Designing a minibinder against the bacterial ribonuclease P protein

The surface this binder covers on the protein component of bacterial ribonuclease P spans a helix, the neighboring beta strands and a loop. Lysines and arginines surround a few hydrophobic side chains there. The binder is a helical protein of 88 residues.

Target sequence: MLPREKRLSKSKDIKNILKNGKRVSMNGMSLYVLEGRGRIGFITTRGFKNAVCRNRARRRVRGAFESEKISLDNYDLLFVIRPEVSNLDFSEIQETVRGLISDVKNR

Starting binder: MRERRRRRADRDMLNLINRMIDILEIEAEYGDPEVAAAALEDHERQLRHALSPRDRRALRRARGNRDALFRVLYRLERRFRRRLRRAA

Modelled complex:
Amino acid sequence: MLPREKRLSKSKDIKNILKNGKRVSMNGMSLYVLEGRGRIGFITTRGFKNAVCRNRARRRVRGAFESEKISLDNYDLLFVIRPEVSNLDFSEIQETVRGLISDVKNR
Amino acid sequence: MRERRRRRADRDMLNLINRMIDILEIEAEYGDPEVAAAALEDHERQLRHALSPRDRRALRRARGNRDALFRVLYRLERRFRRRLRRAA
Repeated sequence: MLPREKRLSKSKDIKNILKNGKRVSMNGMSLYVLEGRGRIGFITTRGFKNAVCRNRARRRVRGAFESEKISLDNYDLLFVIRPEVSNLDFSEIQETVRGLISDVKNR
Repeated sequence: MRERRRRRADRDMLNLINRMIDILEIEAEYGDPEVAAAALEDHERQLRHALSPRDRRALRRARGNRDALFRVLYRLERRFRRRLRRAA
């Protein structure tokens, strides 16, 4: 579990990164990046079967991100997770996270 | 040259459309339509410059109706995605 100061979770902050952040997407995930203080958030969209499915998808994407050992530096990150992610195995989620990070760095 | 600029403009439009879809899909999950509307107004204004009069009218008519707005945005998303495929 990330410390509270490393979580991007307040409604105001989520609204700001959705409005102003750089956006890339792949395989049912969008990544938003904005200059910030090294926070990361994971949120789900509509269309999941229930809260258990939503929580599982969040945990799998968070786990995949943590496995990549990426430094956030002075950026805030938000992963937006759609139900299609439930169709991916863990290695596919890892590849997607890696690809999203690579894509946003190339912009 | 002009082809490269057009493709970039279409990619930017597609990205903007998908950002609006993300906002609406998140709002549907968390249930604050006034917040979503405010965020969408700025993005809708950006879209307006690249949209036909017909598409602009469709977006205006969909205001305040989440399902109508989703239908318009998904239609636009498919259109711009197809334009990028043909240009490739």

At the start, the binder's first helix lies across the target's strands, the loop after it reaches target I43 and R46, and its second helix meets target K15 and K19. Each trial makes one or more swaps in the best design so far. Every structure and outcome here comes from a computer prediction, with nothing measured in the lab.

Trial 1. Y30Q/G31L changes the binder's loop, where Y30 only grazes target I43, T44 and R58, and G31 has no lasting contact. The pair is expected to improve binding, and both swaps are kept. Q30 now rests against target I43 and L31 against target I14, while binder E27 gains contact with target T45 and R46. Leucine plausibly adds hydrophobic packing that glycine cannot offer, though neither swap can be credited alone.

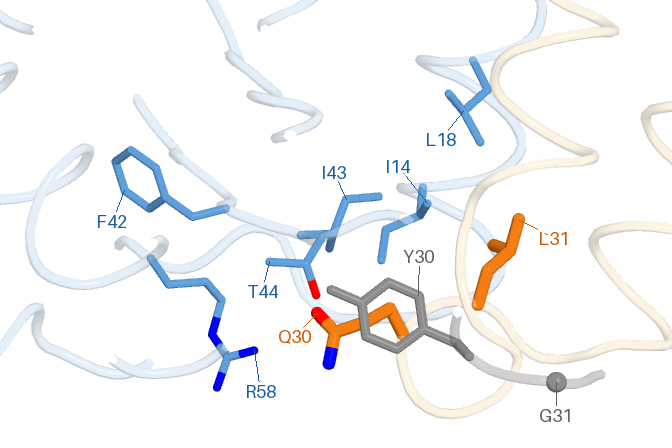
Y30Q/G31L near target I14, L18, I43 and T44, with the old binder laid onto the new pose, old side chains in gray, new ones in orange and target residues in blue. In every panel, a dashed line is a polar contact in that particular model; some don't hold up in repeat predictions, and the text doesn't count them.

Trial 2. I26A shortens a binder loop residue that nestles against target L18, I43 and V80. With this modification, predicted affinity falls sharply, so isoleucine stays. The alanine merely brushes target T44 and T45. A lone methyl group is probably too small to cover the hydrophobic patch.

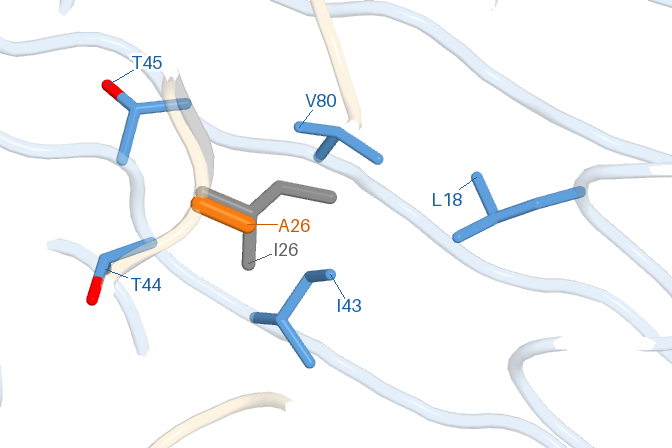
I26A beside target L18, I43, T44, T45 and V80.

Trial 3. I23N/I26T makes two binder isoleucines polar: I23, at the fringe of target L18, and I26, on the hydrophobic patch. When the pair is tried, binding drops steeply, per the model, and it is discarded. The variant cannot be placed reliably on the target, so there are no new contacts to read. Losing nonpolar surface is a likely cause, but the share of each swap is unknown.

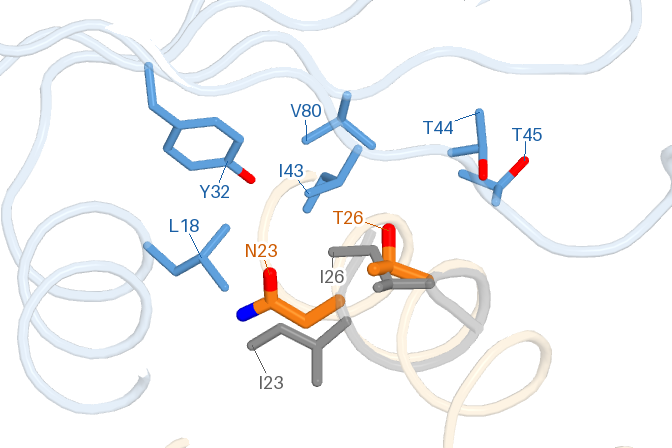
I23N/I26T laid onto the earlier design's pose, near target L18, Y32, I43 and V80.

Trial 4. E25F/E27Y replaces two binder glutamates that lie along target T45 and R46. E25 forms a backbone hydrogen bond with target R46 and a salt bridge with target R82, while E27 pairs with target R54. From what the model says, the swaps likely diminish binding a great deal, and neither is kept. F25 retains only the contact with target T45, and Y27 finds no stable partner. Bulky, uncharged rings seem a poor match for this arginine-rich edge, although either could be mainly responsible.

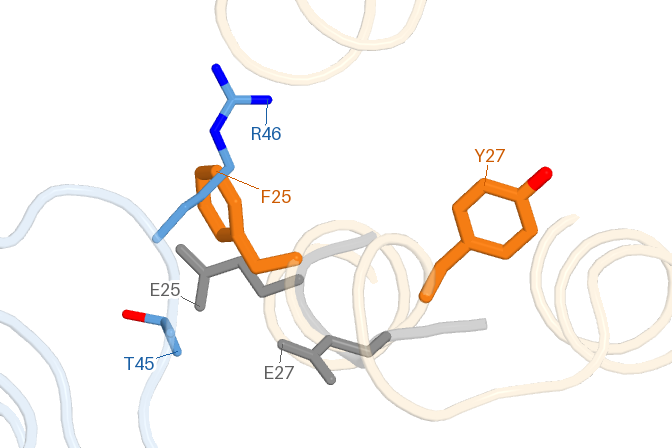
E25F/E27Y near target T45 and R46, with the old binder laid onto the new pose.

Trial 5. E27P changes the same binder loop glutamate, which touches target T45 and R46 and pairs with target R54. This swap within the binding region is predicted to favor binding, and it carries forward. Proline still lies against target T45 and R46 but gives up the salt bridge, and binder A39 picks up target K19. The ring restricts the backbone, which may hold the loop in a shape worth more than the lost charge pair.

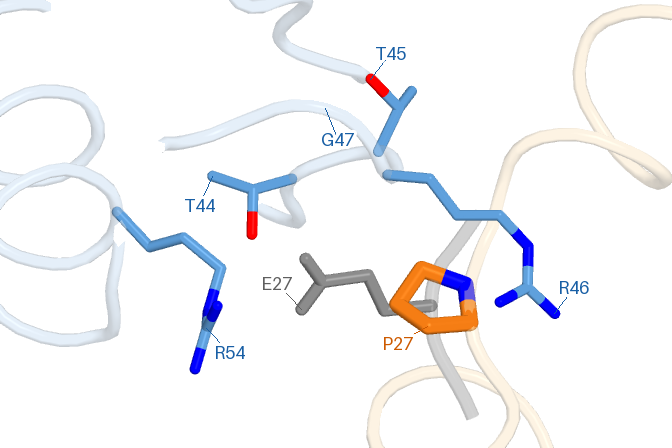
E27P with target T45, R46 and R54.

Trial 6. I26E/H43D puts acids at binder I26, now against target I43 and V80, and at H43, which leans on target K19 from the second helix. With these swaps, the binder likely ranks far below the best design so far, and they are dropped. No dependable bound arrangement emerges. Burying a charge on the hydrophobic patch would be costly, which fits the other losses at position 26, but H43D may contribute too.

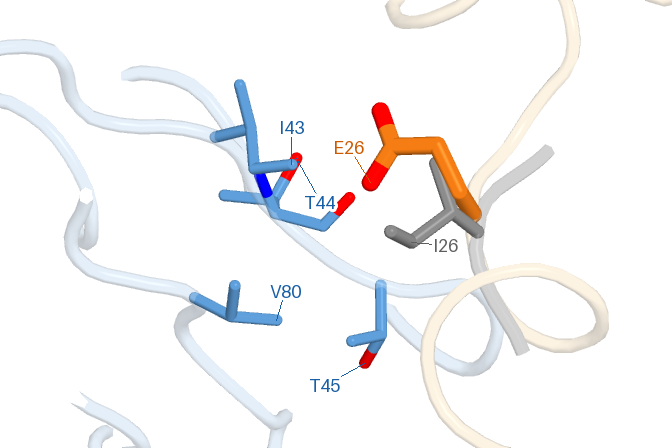
I26E with target I43, T44, T45 and V80.

Trial 7. E25D shortens the acid at the end of the binder's first helix, which contacts target T45, R46 and R82. The swap is expected to leave binding about as is, so glutamate stays. Aspartate preserves the packing on target T45, the backbone bond to R46 and the salt bridge with R82, which suggests that either acid can serve here.

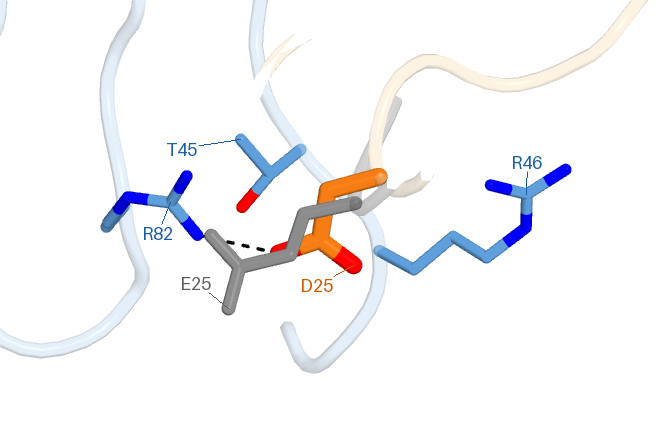
E25D with target T45, R46 and R82.

Trial 8. V35D changes a valine in the binder's second helix that sits against target K15. Through this swap, computed affinity rises, and the variant becomes the best design so far. D35 forms a salt bridge with target K15 and hydrogen bonds to target S11 and the backbone of K12. Aspartate probably suits this spot because the start of the target's helix offers hydrogen bond donors right beside a positive charge.

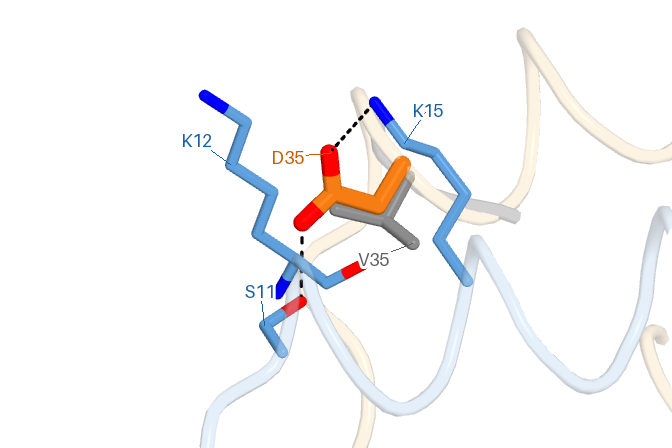
V35D with target S11, K12 and K15.

Trial 9. I21L alters a residue in the binder's first helix that only skims target R82. Once it is tried, binding holds steady, per the model, and the swap is not adopted. Leucine makes the same faint contact, so the branching of this side chain appears to matter little.

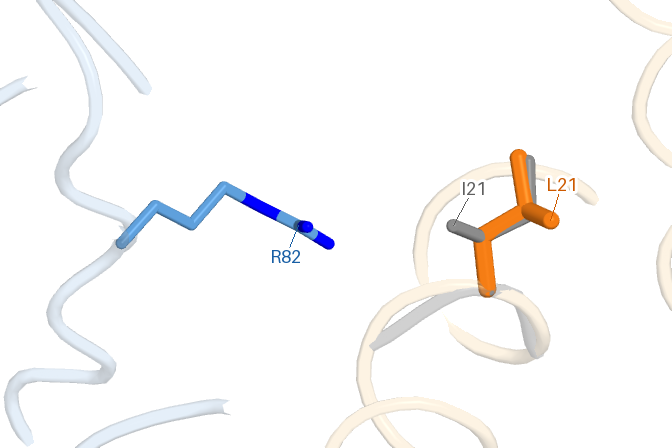
I21L near target R82.

Trial 10. D22S removes an acid from the binder's first helix that forms salt bridges with target R23 and R82 and a hydrogen bond with target Y32. By the model's account, this likely diminishes binding, so aspartate remains. Serine manages only a hydrogen bond to target R23, and binder R19 slips off target Y32. A small neutral hydroxyl presumably cannot replace a negative charge between two arginines.

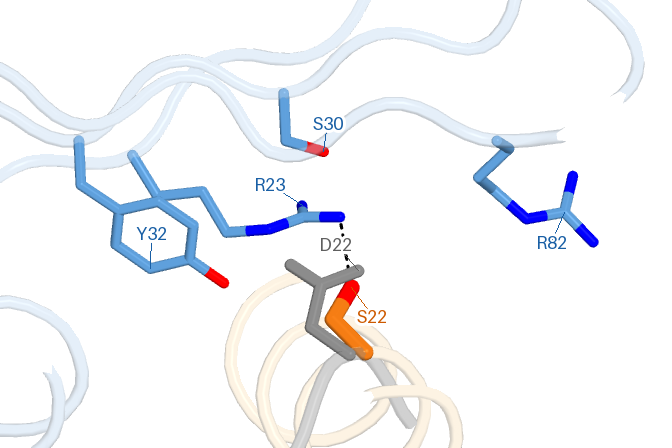
D22S among target R23, S30, Y32 and R82.

Trial 11. R19K/R66K exchanges two binder arginines for lysines. R19, in the first helix, hydrogen bonds to the backbone of target L18 and G21 and lies against target R23 and Y32, while R66, in the fourth, touches the like-charged target R46. These interface swaps have a roughly neutral predicted influence and are left behind. K19 in the binder keeps all but the bond to target L18, and K66 loses contact. Lysine may be an adequate substitute, or a lost bond may be offset by less repulsion.

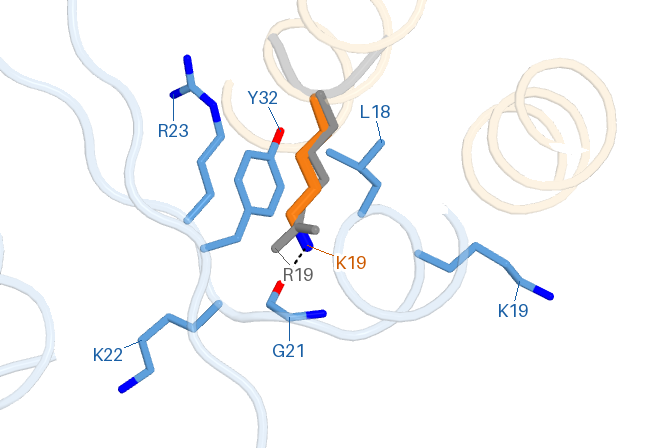
R19K with target L18, G21, R23 and Y32.

Trial 12. N15D/H43L changes binder N15, marginally in contact with target R23, and H43, which touches target K19 and hydrogen bonds to the backbone of target L18. With this pair, the binder likely ranks above the best design so far, and both swaps are retained. D15 and L43 only graze target R23 and K19, respectively, while binder D42 gains a salt bridge with that lysine. This bridge, or extra negative charge facing a basic surface, may help, but the swapped residues' own contacts do not explain the gain.

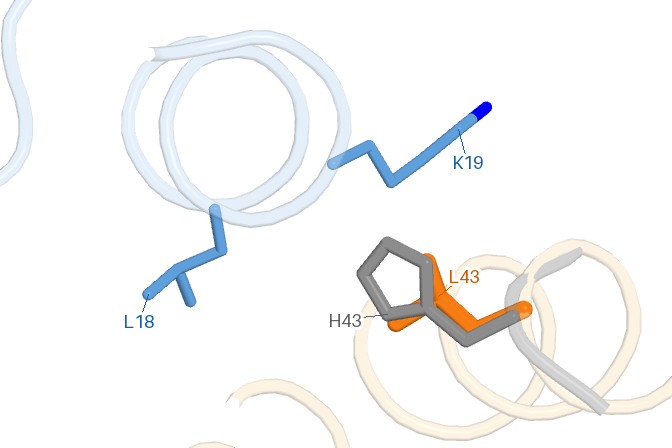
H43L near target L18 and K19.

Trial 13. R19F/A28V replaces binder R19, with its bonds to the target backbone and its packing on target R23 and Y32, and loop residue A28, which scarcely reaches target R46. The pair is expected to weaken binding greatly and is rejected. The binder adopts a different pose, with F19 against target S11, K12 and K15 and V28 making no regular contact. Phenylalanine's side chain cannot donate hydrogen bonds, which may release an anchor, though a role for the valine cannot be excluded.

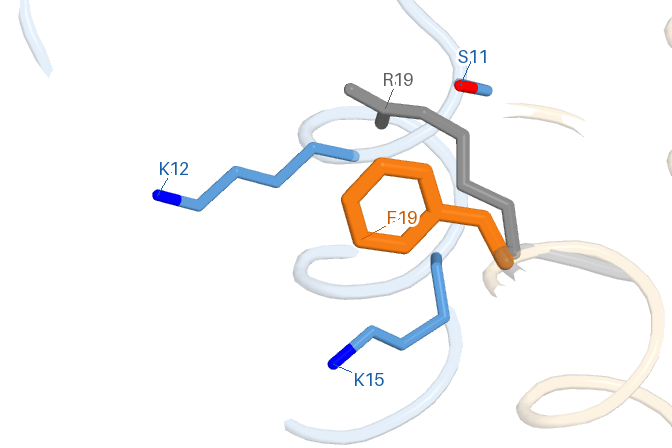
R19F near target S11, K12 and K15, with the old binder laid onto the new pose.

Trial 14. N18L changes an asparagine in the binder's first helix that rests on target R23. With the binder modified this way, predicted affinity holds about steady, and asparagine stays. Leucine rests on the same arginine, while binder I26 loses a backbone hydrogen bond to target R46. The contact at binder position 18 apparently does not require a polar group.

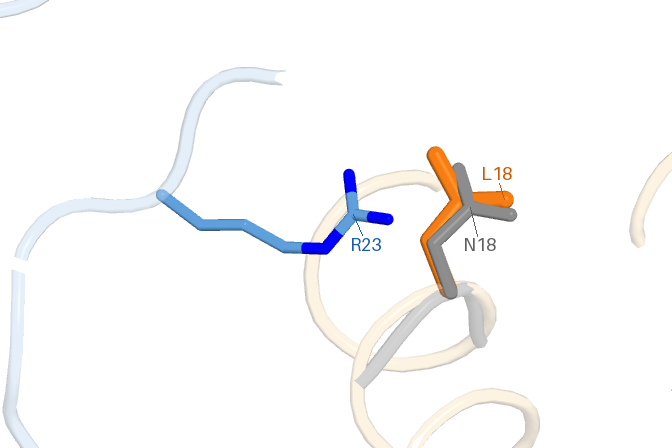
N18L beside target R23.

Trial 15. A36K adds a positive charge in the binder's second helix, where alanine has no persistent contact with the target. On trying it, modelled binding stays about level, and the swap is set aside. Lysine finds no partner either, which probably explains why the charge is tolerated.

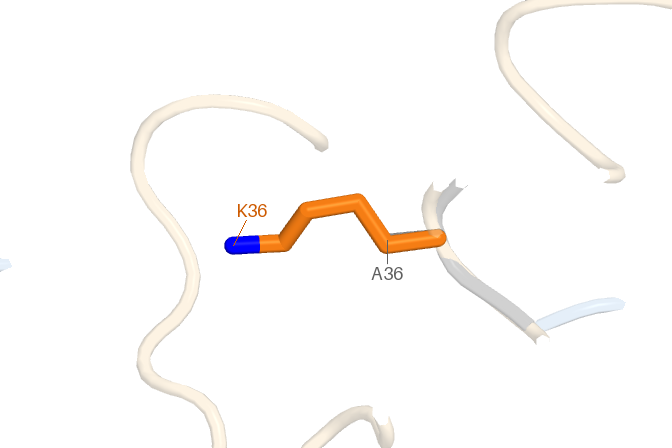
A36K, with no target residue close enough to be drawn.

Trial 16. A9V enlarges an alanine early in the binder's first helix, outside the contact surface. From what the model says, it likely has no real effect on binding, and alanine remains. Valine also stays clear of the target, so its extra bulk seems to have nothing to engage.

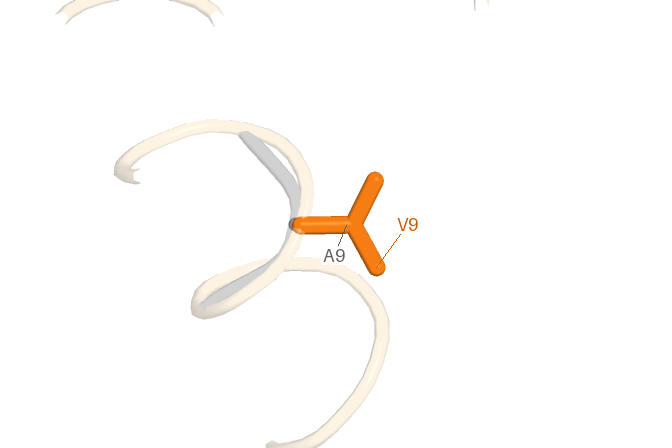
A9V, with no target residue near enough to show.

Trial 17. N18L/D42S revisits the binder asparagine on target R23 and also removes the second-helix acid that pairs with target K19. Together, these swaps in the binding region are predicted to be about neutral, and neither is carried forward. The leucine again meets target R23, while S42 hardly reaches target K19. Since N18L alone also changes little, this salt bridge looks dispensable, making it a doubtful explanation for trial 12.

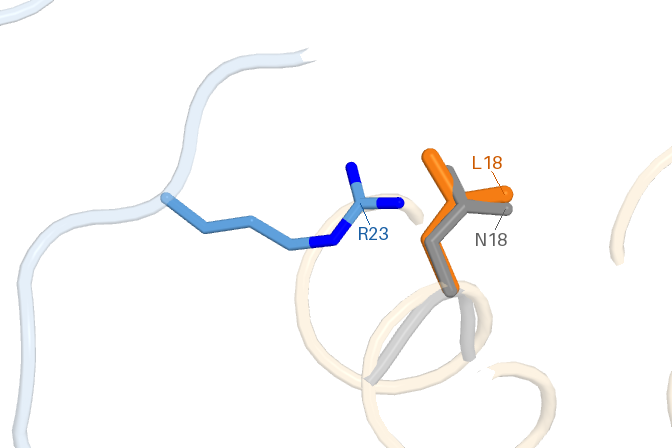
N18L next to target R23.

Trial 18. A9V/Q46R changes residues in the binder's first and second helices, neither in consistent contact with the target. With these swaps, the binder likely ranks alongside the best design so far, which stays unchanged. V9 remains out of contact, and the new arginine hydrogen bonds to the backbone of target K19 as binder D42 loses its salt bridge with that lysine. The two effects may cancel, or both may be minor.

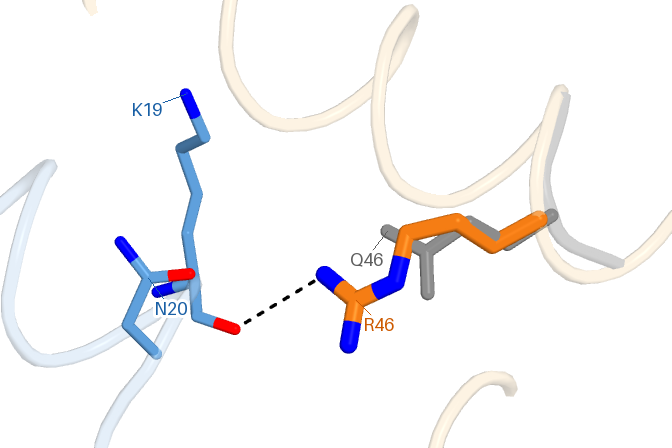
Binder swap Q46R near target K19 and N20.

The best design overall is the one from trial 12. It carries N15D/E27P/Y30Q/G31L/V35D/H43L and is predicted to bind far better than the start, with a confidently modelled interface.

Final binder: MRERRRRRADRDMLDLINRMIDILEIPAEQLDPEDAAAALEDLERQLRHALSPRDRRALRRARGNRDALFRVLYRLERRFRRRLRRAA

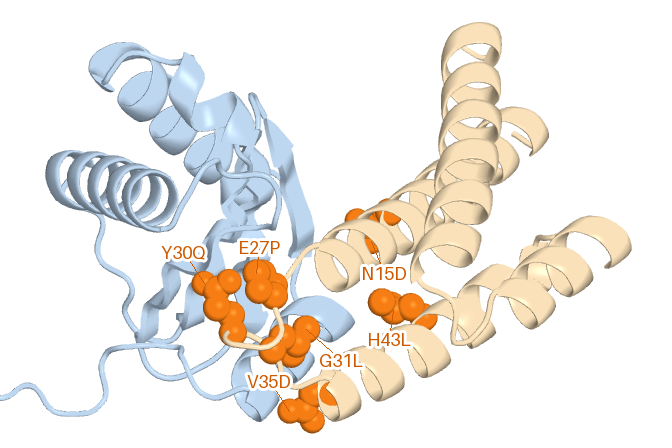
The whole final complex, with the target in pale blue, the binder in pale orange and the side chains that differ from the start as orange spheres.

Against this target, the predictions favor a hydrophobic center with well-placed polar groups around it. Binder I26 covers target L18 and I43, flanked by binder I23 and L31. An aspartate at binder position 22 bridges target R23 and R82, and another at 35 engages target S11, K12 and K15. Binder position 19 appears to want a long hydrogen bond donor, arginine or perhaps lysine, that reaches the target backbone.

Along target T45 and R46, the predictions accept either acid at binder position 25 and prefer proline to glutamate at 27. The binder's Q30 with L31, and D15 with L43, are supported only as pairs. The swaps tried at binder positions 9, 18, 21, 36, 42 and 46 make little predicted difference, so a salt bridge at the rim is not automatically valuable.

The predictions argue most directly against shrinking binder I26 or removing the charge of binder D22. On the evidence of paired swaps, they also disfavor polar or charged residues on the hydrophobic patch, and aromatic rings in place of the binder's charged contacts at 19, 25 and 27.